An aspartate on a helix of the target, a DUF1876 domain-containing protein, forms hydrogen bonds with consecutive residues of the starting minibinder. Elsewhere in the site, the binder's N-terminal loop runs along a target strand and the loop that follows it.

Target sequence: MQEKRWHVEVHIDEDDDGRTRATARLQTADDTRVSGTGVARLHPGDSDVPEIGDEIAASRALSDLAHNLLECAAGDIEALTRKPVRLDH

Starting design (63 residues): PPPLRYGDDPDDYVDDPELGPPTPEEREVAREIMLELRERGASYSQISAAIAEFIRRRRAALQ

A model of the two together, with the target as the first chain:
């Protein structure tokens, strides 16, 4: 049995007007690169708690990464099932 | 007091440089799209794509 290890890196940017943007990047064995984005913008009337914005944006970025990774798998399956099935016997 | 709100600016979901910024009318509809899809569990990429599709269709219809 062989174990595979994947790494996800989350980068978080907070700006001065209450927006937090996170980018999650998956890189496997130097070949596959998938990313996801999450944003959280605090409503102007709400009190700022920076850790909450970070958590929300990061969570949304990881969810977006998961969706985009599943889309990659769907695309790979479609490529296999859409191959010409015209077999010469 | 109302609950904390995050991600309610549709401009944060428009990342296609060819579209440019939404008009005020486009932004209002984009906000509705964003809120509805987020309630249904859509991810950033799904919301961004839906907003971009709406903007492209609206601008094409106005030409």
């Amino acid at each position: 049995m062989q174990e595979k290890r994947w790494h996800v890196e989350v980068h978080i940017d907070e700006d001065d007007d209450g927006r937090t943007r996170a980018t999650a990047r998956l890189q496997t064995a130097d070949d596959t690169r998938v990313s996801g984005t999450g944003v959280a913008r605090l409503h102007p009337g709400d009190s700022d708690v920076p850790e909450i914005g970070d958590e929300i944006a990061a969570s949304r970025a990881l969810s977006d990464l998961a969706h985009n990774l599943l889309e990659c798998a769907a695309g790979d399956i479609e490529a296999l099932t859409r191959k010409p099935v015209r077999l010469d016997h | 007091p109302p609950p904390l709100r995050y991600g309610d600016d549709p401009d944060d979901y428009v990342d296609d440089p060819e579209l440019g910024p939404p008009t005020p009318e486009e932004r209002e509809v984009a906000r509705e799209i964003m809120l509805e899809l987020r309630e249904r569990g859509a991810s950033y990429s799904q919301i961004s794509a839906a907003i971009a599709e709406f903007i492209r269709r609206r601008r094409a219809a106005l030409q």

All structures and changes in binding described here are computed estimates, and none has been tested by experiment. Substitutions are always in the binder, and the residues they contact, including that aspartate, D64, belong to the target.

## Mutant 1: S45Y

S45, in the binder's second helix, hydrogen-bonds to target D64 and N68. S45Y is predicted to bind far more weakly than the starting design. No reliable complex emerges, possibly because tyrosine is too bulky for this close polar contact.

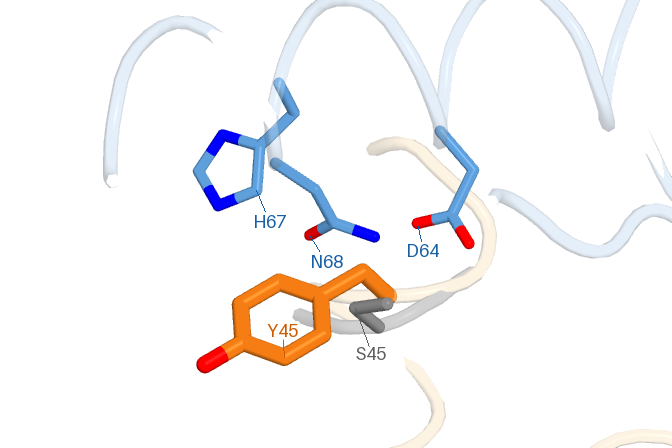
S45Y near target D64, H67 and N68, with the old side chain gray, the new one orange and target residues blue. In every panel, a dashed line is a polar contact in that particular model; the description keeps to bonds found in a majority of the models.

## Mutant 2: Y6W/S45E

Loop residue Y6 lies against target A40, R41, L42, I52, G53 and I56, while S45 bonds to D64 and N68. Computed binding drops sharply. The binder's placement is uncertain; glutamate may repel D64, but the substitutions are not separated here.

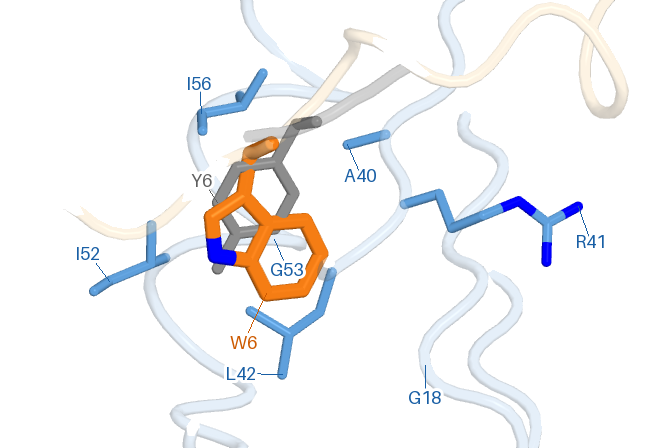
Y6W among target A40, R41, L42, I52, G53 and I56.

## Mutant 3: Y6H/R38W

This pair replaces the packed Y6 ring and R38, a first-helix residue near the like-charged target R60. It scores far below the starting design. With no dependable model of the complex, poorer packing by histidine and crowding by tryptophan are both only possibilities.

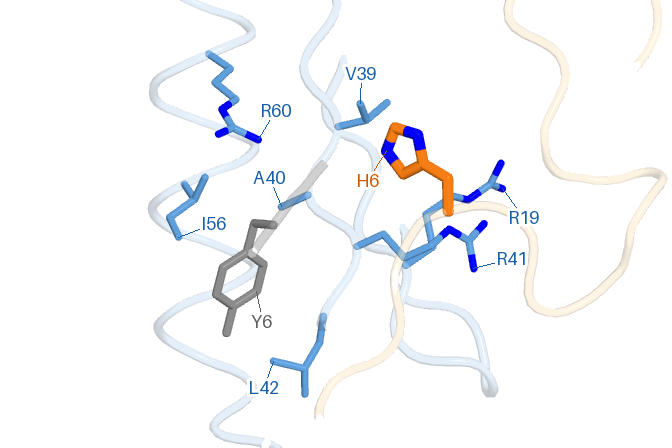
Y6H overlaid on the earlier pose, with target A40, R41, L42 and I56.

## Mutant 4: L4I

L4, in the N-terminal loop, rests against target D46. L4I is predicted to bind more tightly and becomes the best design so far. I4 only grazes L42, D46, S47, V49 and I52, but binder Y6 gains a hydrogen bond to the G53 backbone, and binder D8 a salt bridge with R60. The β-branched side chain may help indirectly by repositioning the loop.

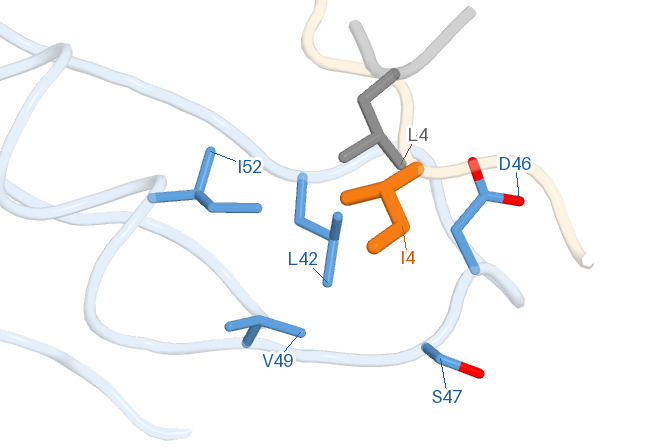
L4I beside target L42, D46, S47, V49 and I52.

## Mutant 5: Y6W/S45E

The pair recurs on the L4I design, where Y6 adds the G53 bond to its packing and S45 still bonds to D64 and N68. The result is a large predicted loss. The new contacts are unresolved, though an acid beside D64 is again a plausible cause.

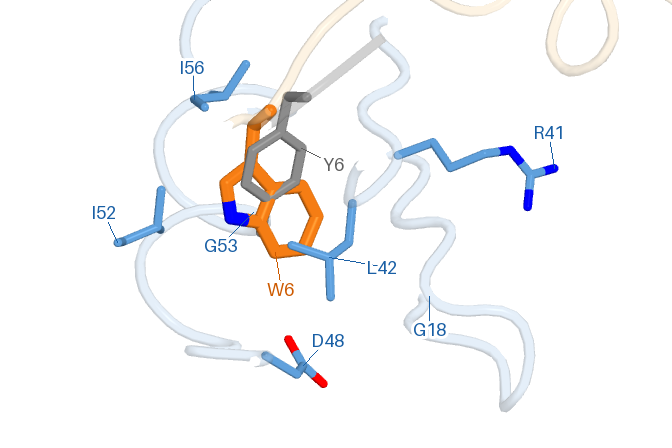
Y6W with target R41, L42, I52, G53 and I56.

## Mutant 6: Y44K

Y44, in the second helix, covers target T37, V39 and D64 and hydrogen-bonds to R21. Y44K scores far below the best design so far. It has no well-defined binding mode; lysine probably replaces the ring's flat surface poorly and may repel R21.

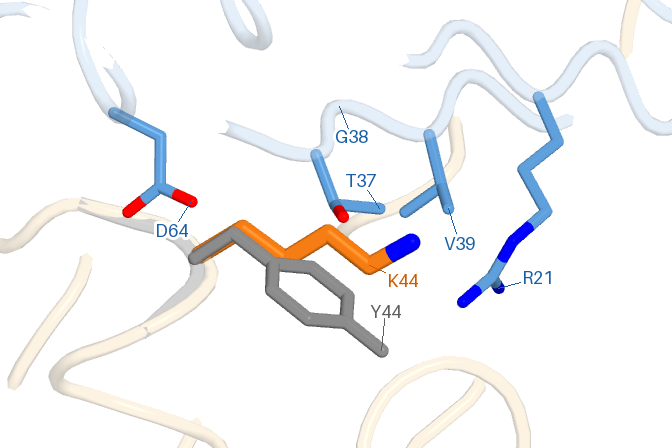
Y44K overlaid on the earlier pose, with target R21, T37, V39 and D64.

## Mutant 7: Y13D

Loop residue Y13 leans on V39 in the target strand. With aspartate there, computed binding goes down steeply. The complex cannot be modeled reliably, but a small charged group is likely a poor cover for nonpolar valine.

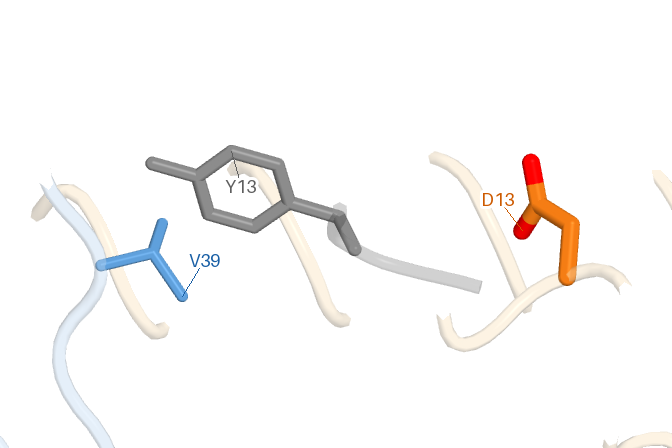
Y13D overlaid on the earlier pose, with target V39.

## Mutant 8: D12G

D12, in the same loop, forms salt bridges with target R19 and R41 and touches V39. D12G is predicted to bind much more weakly. No convincing bound arrangement remains, perhaps because glycine both removes the charge pairing and loosens the loop.

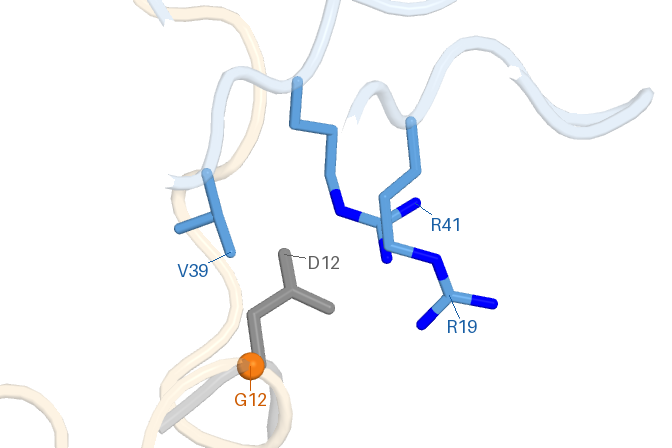
D12G overlaid on the earlier pose, with target R19, V39 and R41.

## Mutant 9: Y6W

Y6, packed between the target's strand and helix and bonded to G53, is now replaced alone. The mutant scores below the L4I design. Tryptophan keeps the same packing partners and binder I4 picks up V49, but the G53 bond disappears, which may explain the loss. The larger drop in mutant 5 therefore points to S45E.

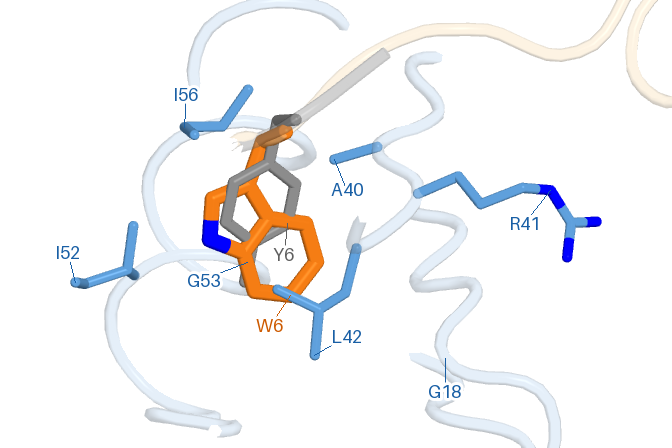
Y6W among target A40, R41, L42, I52, G53 and I56.

## Mutant 10: S45Y

S45, still bonded to target D64 and N68, becomes tyrosine in the L4I background. A large predicted loss follows. The binder again lacks a clear placement, consistent with a position that needs a small polar side chain.

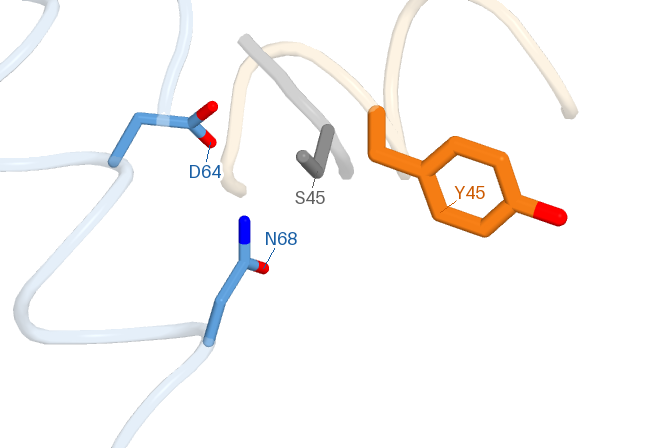
S45Y beside target D64 and N68.

## Mutant 11: G7Q/S43T

G7 pairs its backbone with that of target R41, and S43, in the loop before the second helix, touches and hydrogen-bonds to D64. Computed binding goes up, and both substitutions join L4I in the best design so far. Those bonds persist, while Q7 adds packing against H43 and T43 against S63. The added surface may outweigh the loss of binder D9's salt bridge with R41 and Y44's bond to R21, although neither substitution can be credited alone.

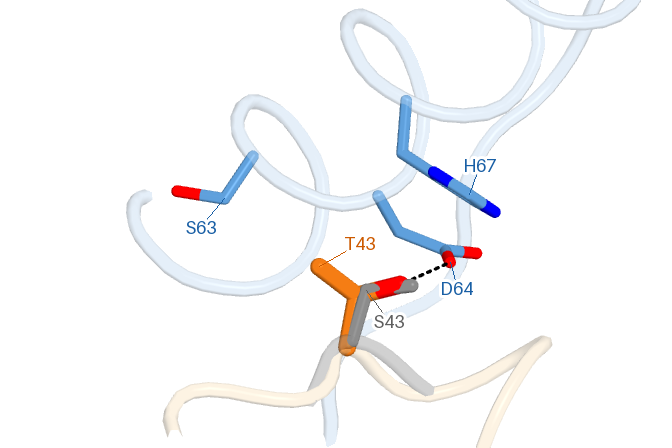
S43T with target S63, D64 and H67.

## Mutant 12: R5T

Loop residue R5 lies against target H43, makes backbone hydrogen bonds with H43 and D46, and forms a salt bridge with D46. R5T is predicted to bind more weakly. Threonine keeps the H43 contacts and hydrogen-bonds to D46, but has no charge. Losing the salt bridge apparently outweighs gains elsewhere, including the return of binder D9's bridge to R41.

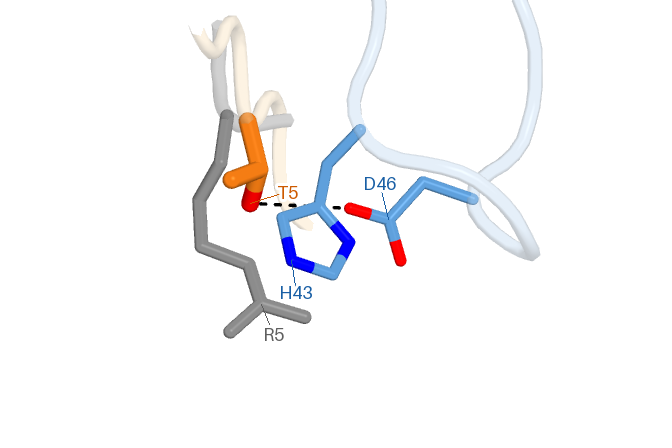
R5T beside target H43 and D46.

## Mutant 13: P2A/R38V

P2, near the N terminus, only brushes target S47, and R38 sits near R60. The pair scores far below the best design so far. No trustworthy complex results, and the original contacts do not explain why, since removing a like charge might be expected to help.

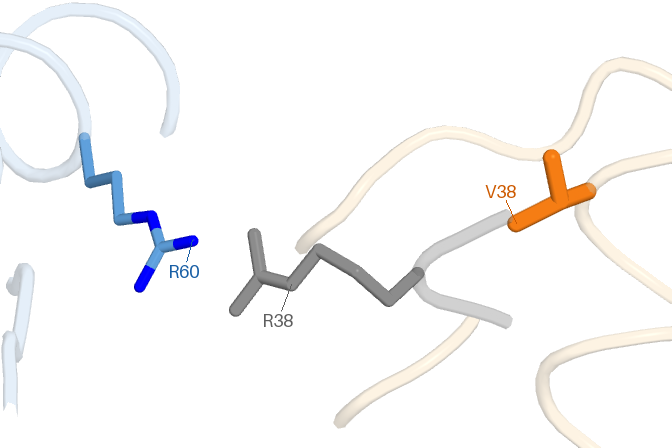
R38V overlaid on the earlier pose, with target R60.

## Mutant 14: I4L/Y6W

I4, now resting on target I52, reverts to leucine, while the G53-bonded Y6 becomes tryptophan. Computed binding goes down. L4 contacts V49 instead, and W6 packs as tyrosine does but lacks the hydrogen bond. Mutant 9 suggests that Y6W contributes; the reversion's share is unclear.

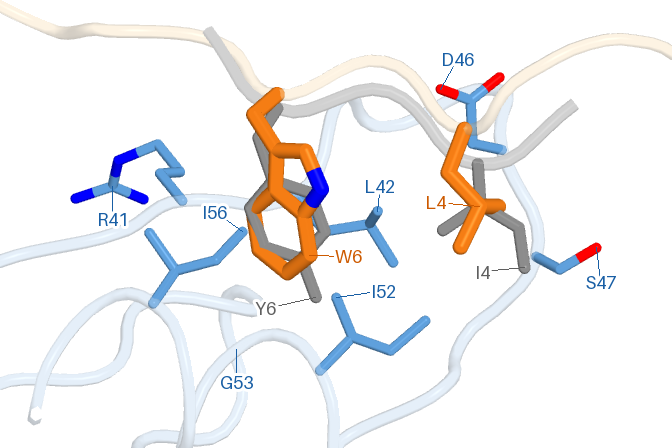
I4L/Y6W with target R41, L42, D46, I52, G53 and I56.

## Mutant 15: R5W/Y44W

R5 engages target H43 and D46, and Y44 covers T37, V39 and D64. Tryptophan at both positions brings a large predicted loss. W44 retains its packing partners, whereas W5 loses the hydrogen bonds and salt bridge and merely skims the target loop. Position 5 is thus the likelier cause, though it is not isolated.

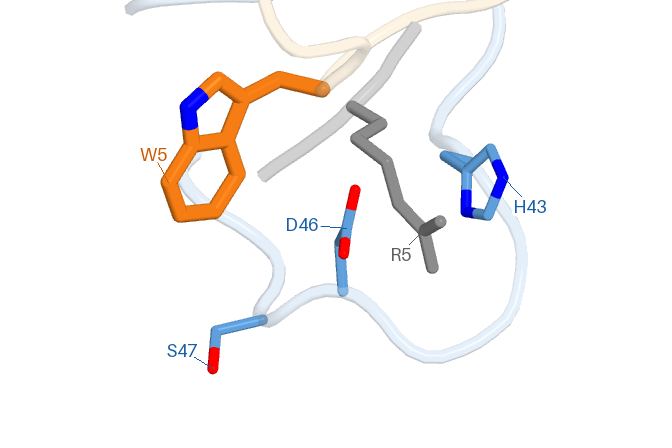
R5W near target H43, D46 and S47.

## Mutant 16: Y6F

This substitution removes only the hydroxyl from Y6, which packs between strand and helix and bonds to target G53. The mutant scores below the best design so far. F6 still touches A40, L42 and I56 but loses the bond and the packing against R41, I52 and G53, suggesting that the hydroxyl helps seat the ring.

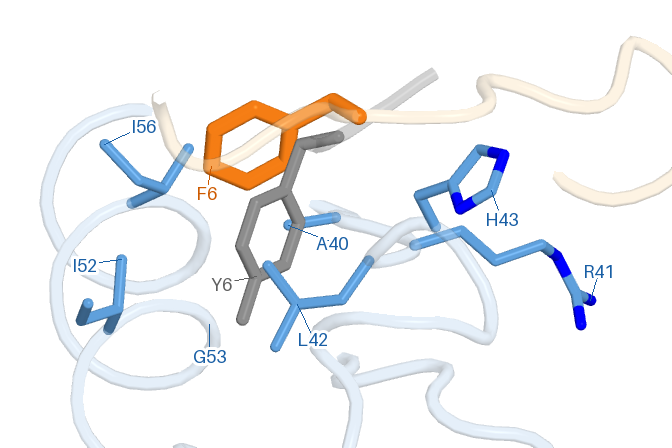
Y6F among target A40, R41, L42, I52, G53 and I56.

## Mutant 17: R5K/Y44Q

R5, the partner of target H43 and D46, changes along with Y44, which lies over T37, V39 and D64. The mutant is predicted to bind far more weakly. K5 keeps the backbone bonds but, despite its charge, not the salt bridge. Q44 loses V39, as does binder Y13, and D12 no longer packs against R19. Both substitutions may contribute.

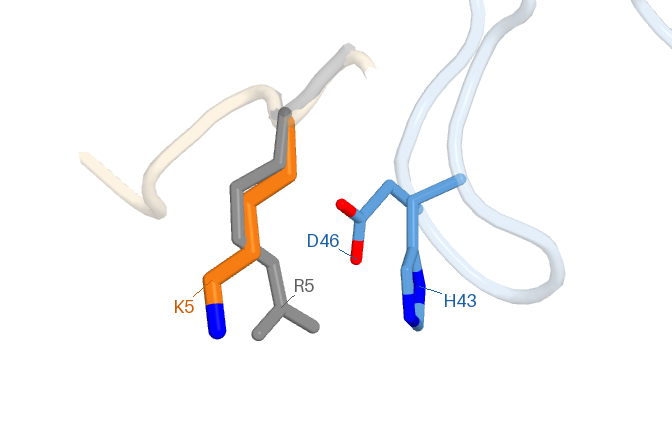
R5K beside target H43 and D46.

## Mutant 18: Q46T/F54W

In the second helix, Q46 rests against target H67, while F54 makes no consistent target contact. The pair gives a predicted gain and is carried forward. T46 hydrogen-bonds to H67, and W54 still has no steady partner. Elsewhere, binder P3 gains packing against D46 and a backbone bond with S47, and D9 regains its R41 salt bridge. The H67 bond may help, but an indirect effect of W54 cannot be excluded.

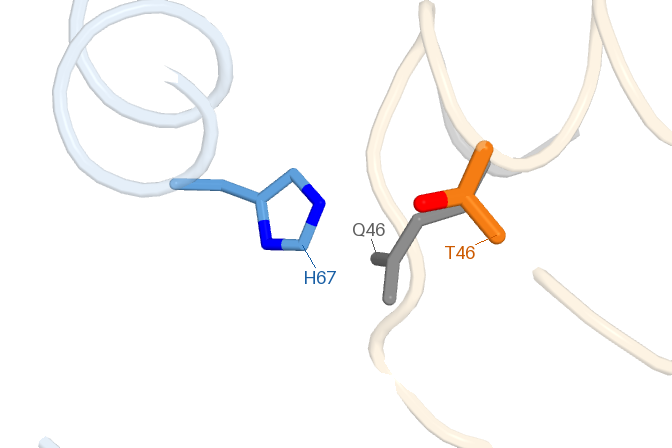
Q46T beside target H67.

## What the predictions favor

The best design overall, L4I/G7Q/S43T/Q46T/F54W, scores far above the starting design, and its interface is modeled with confidence.

Final design: PPPIRYQDDPDDYVDDPELGPPTPEEREVAREIMLELRERGATYSTISAAIAEWIRRRRAALQ

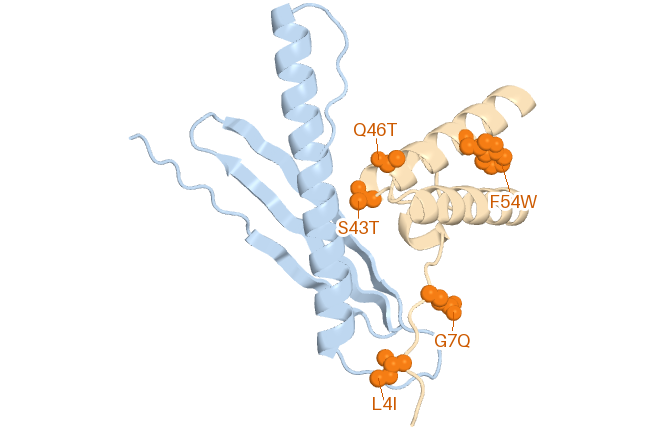
The final complex, with the target pale blue, the binder pale orange and side chains that differ from the start as orange spheres.

Two binder segments carry the modeled interface. In the N-terminal loop, the predictions favor backbone pairing with target R41, H43 and S47, isoleucine at position 4, and arginine at 5 to pair with D46. Tyrosine is preferred at 6, where it both packs and bonds to G53. An aspartate at 12 suits the strand's arginines, and tyrosine at 13 covers V39.

Around target D64, the predictions favor tyrosine at binder position 44 among small hydroxyl-bearing residues: serine at 45 and threonines at 43 and 46, although the threonines, like Q7 and W54, are supported only by paired substitutions. They disfavor bulk or probably negative charge at 45, lysine at 44, an acid at 13, other aromatic rings at 6, and removal of the salt bridges at 5 and 12.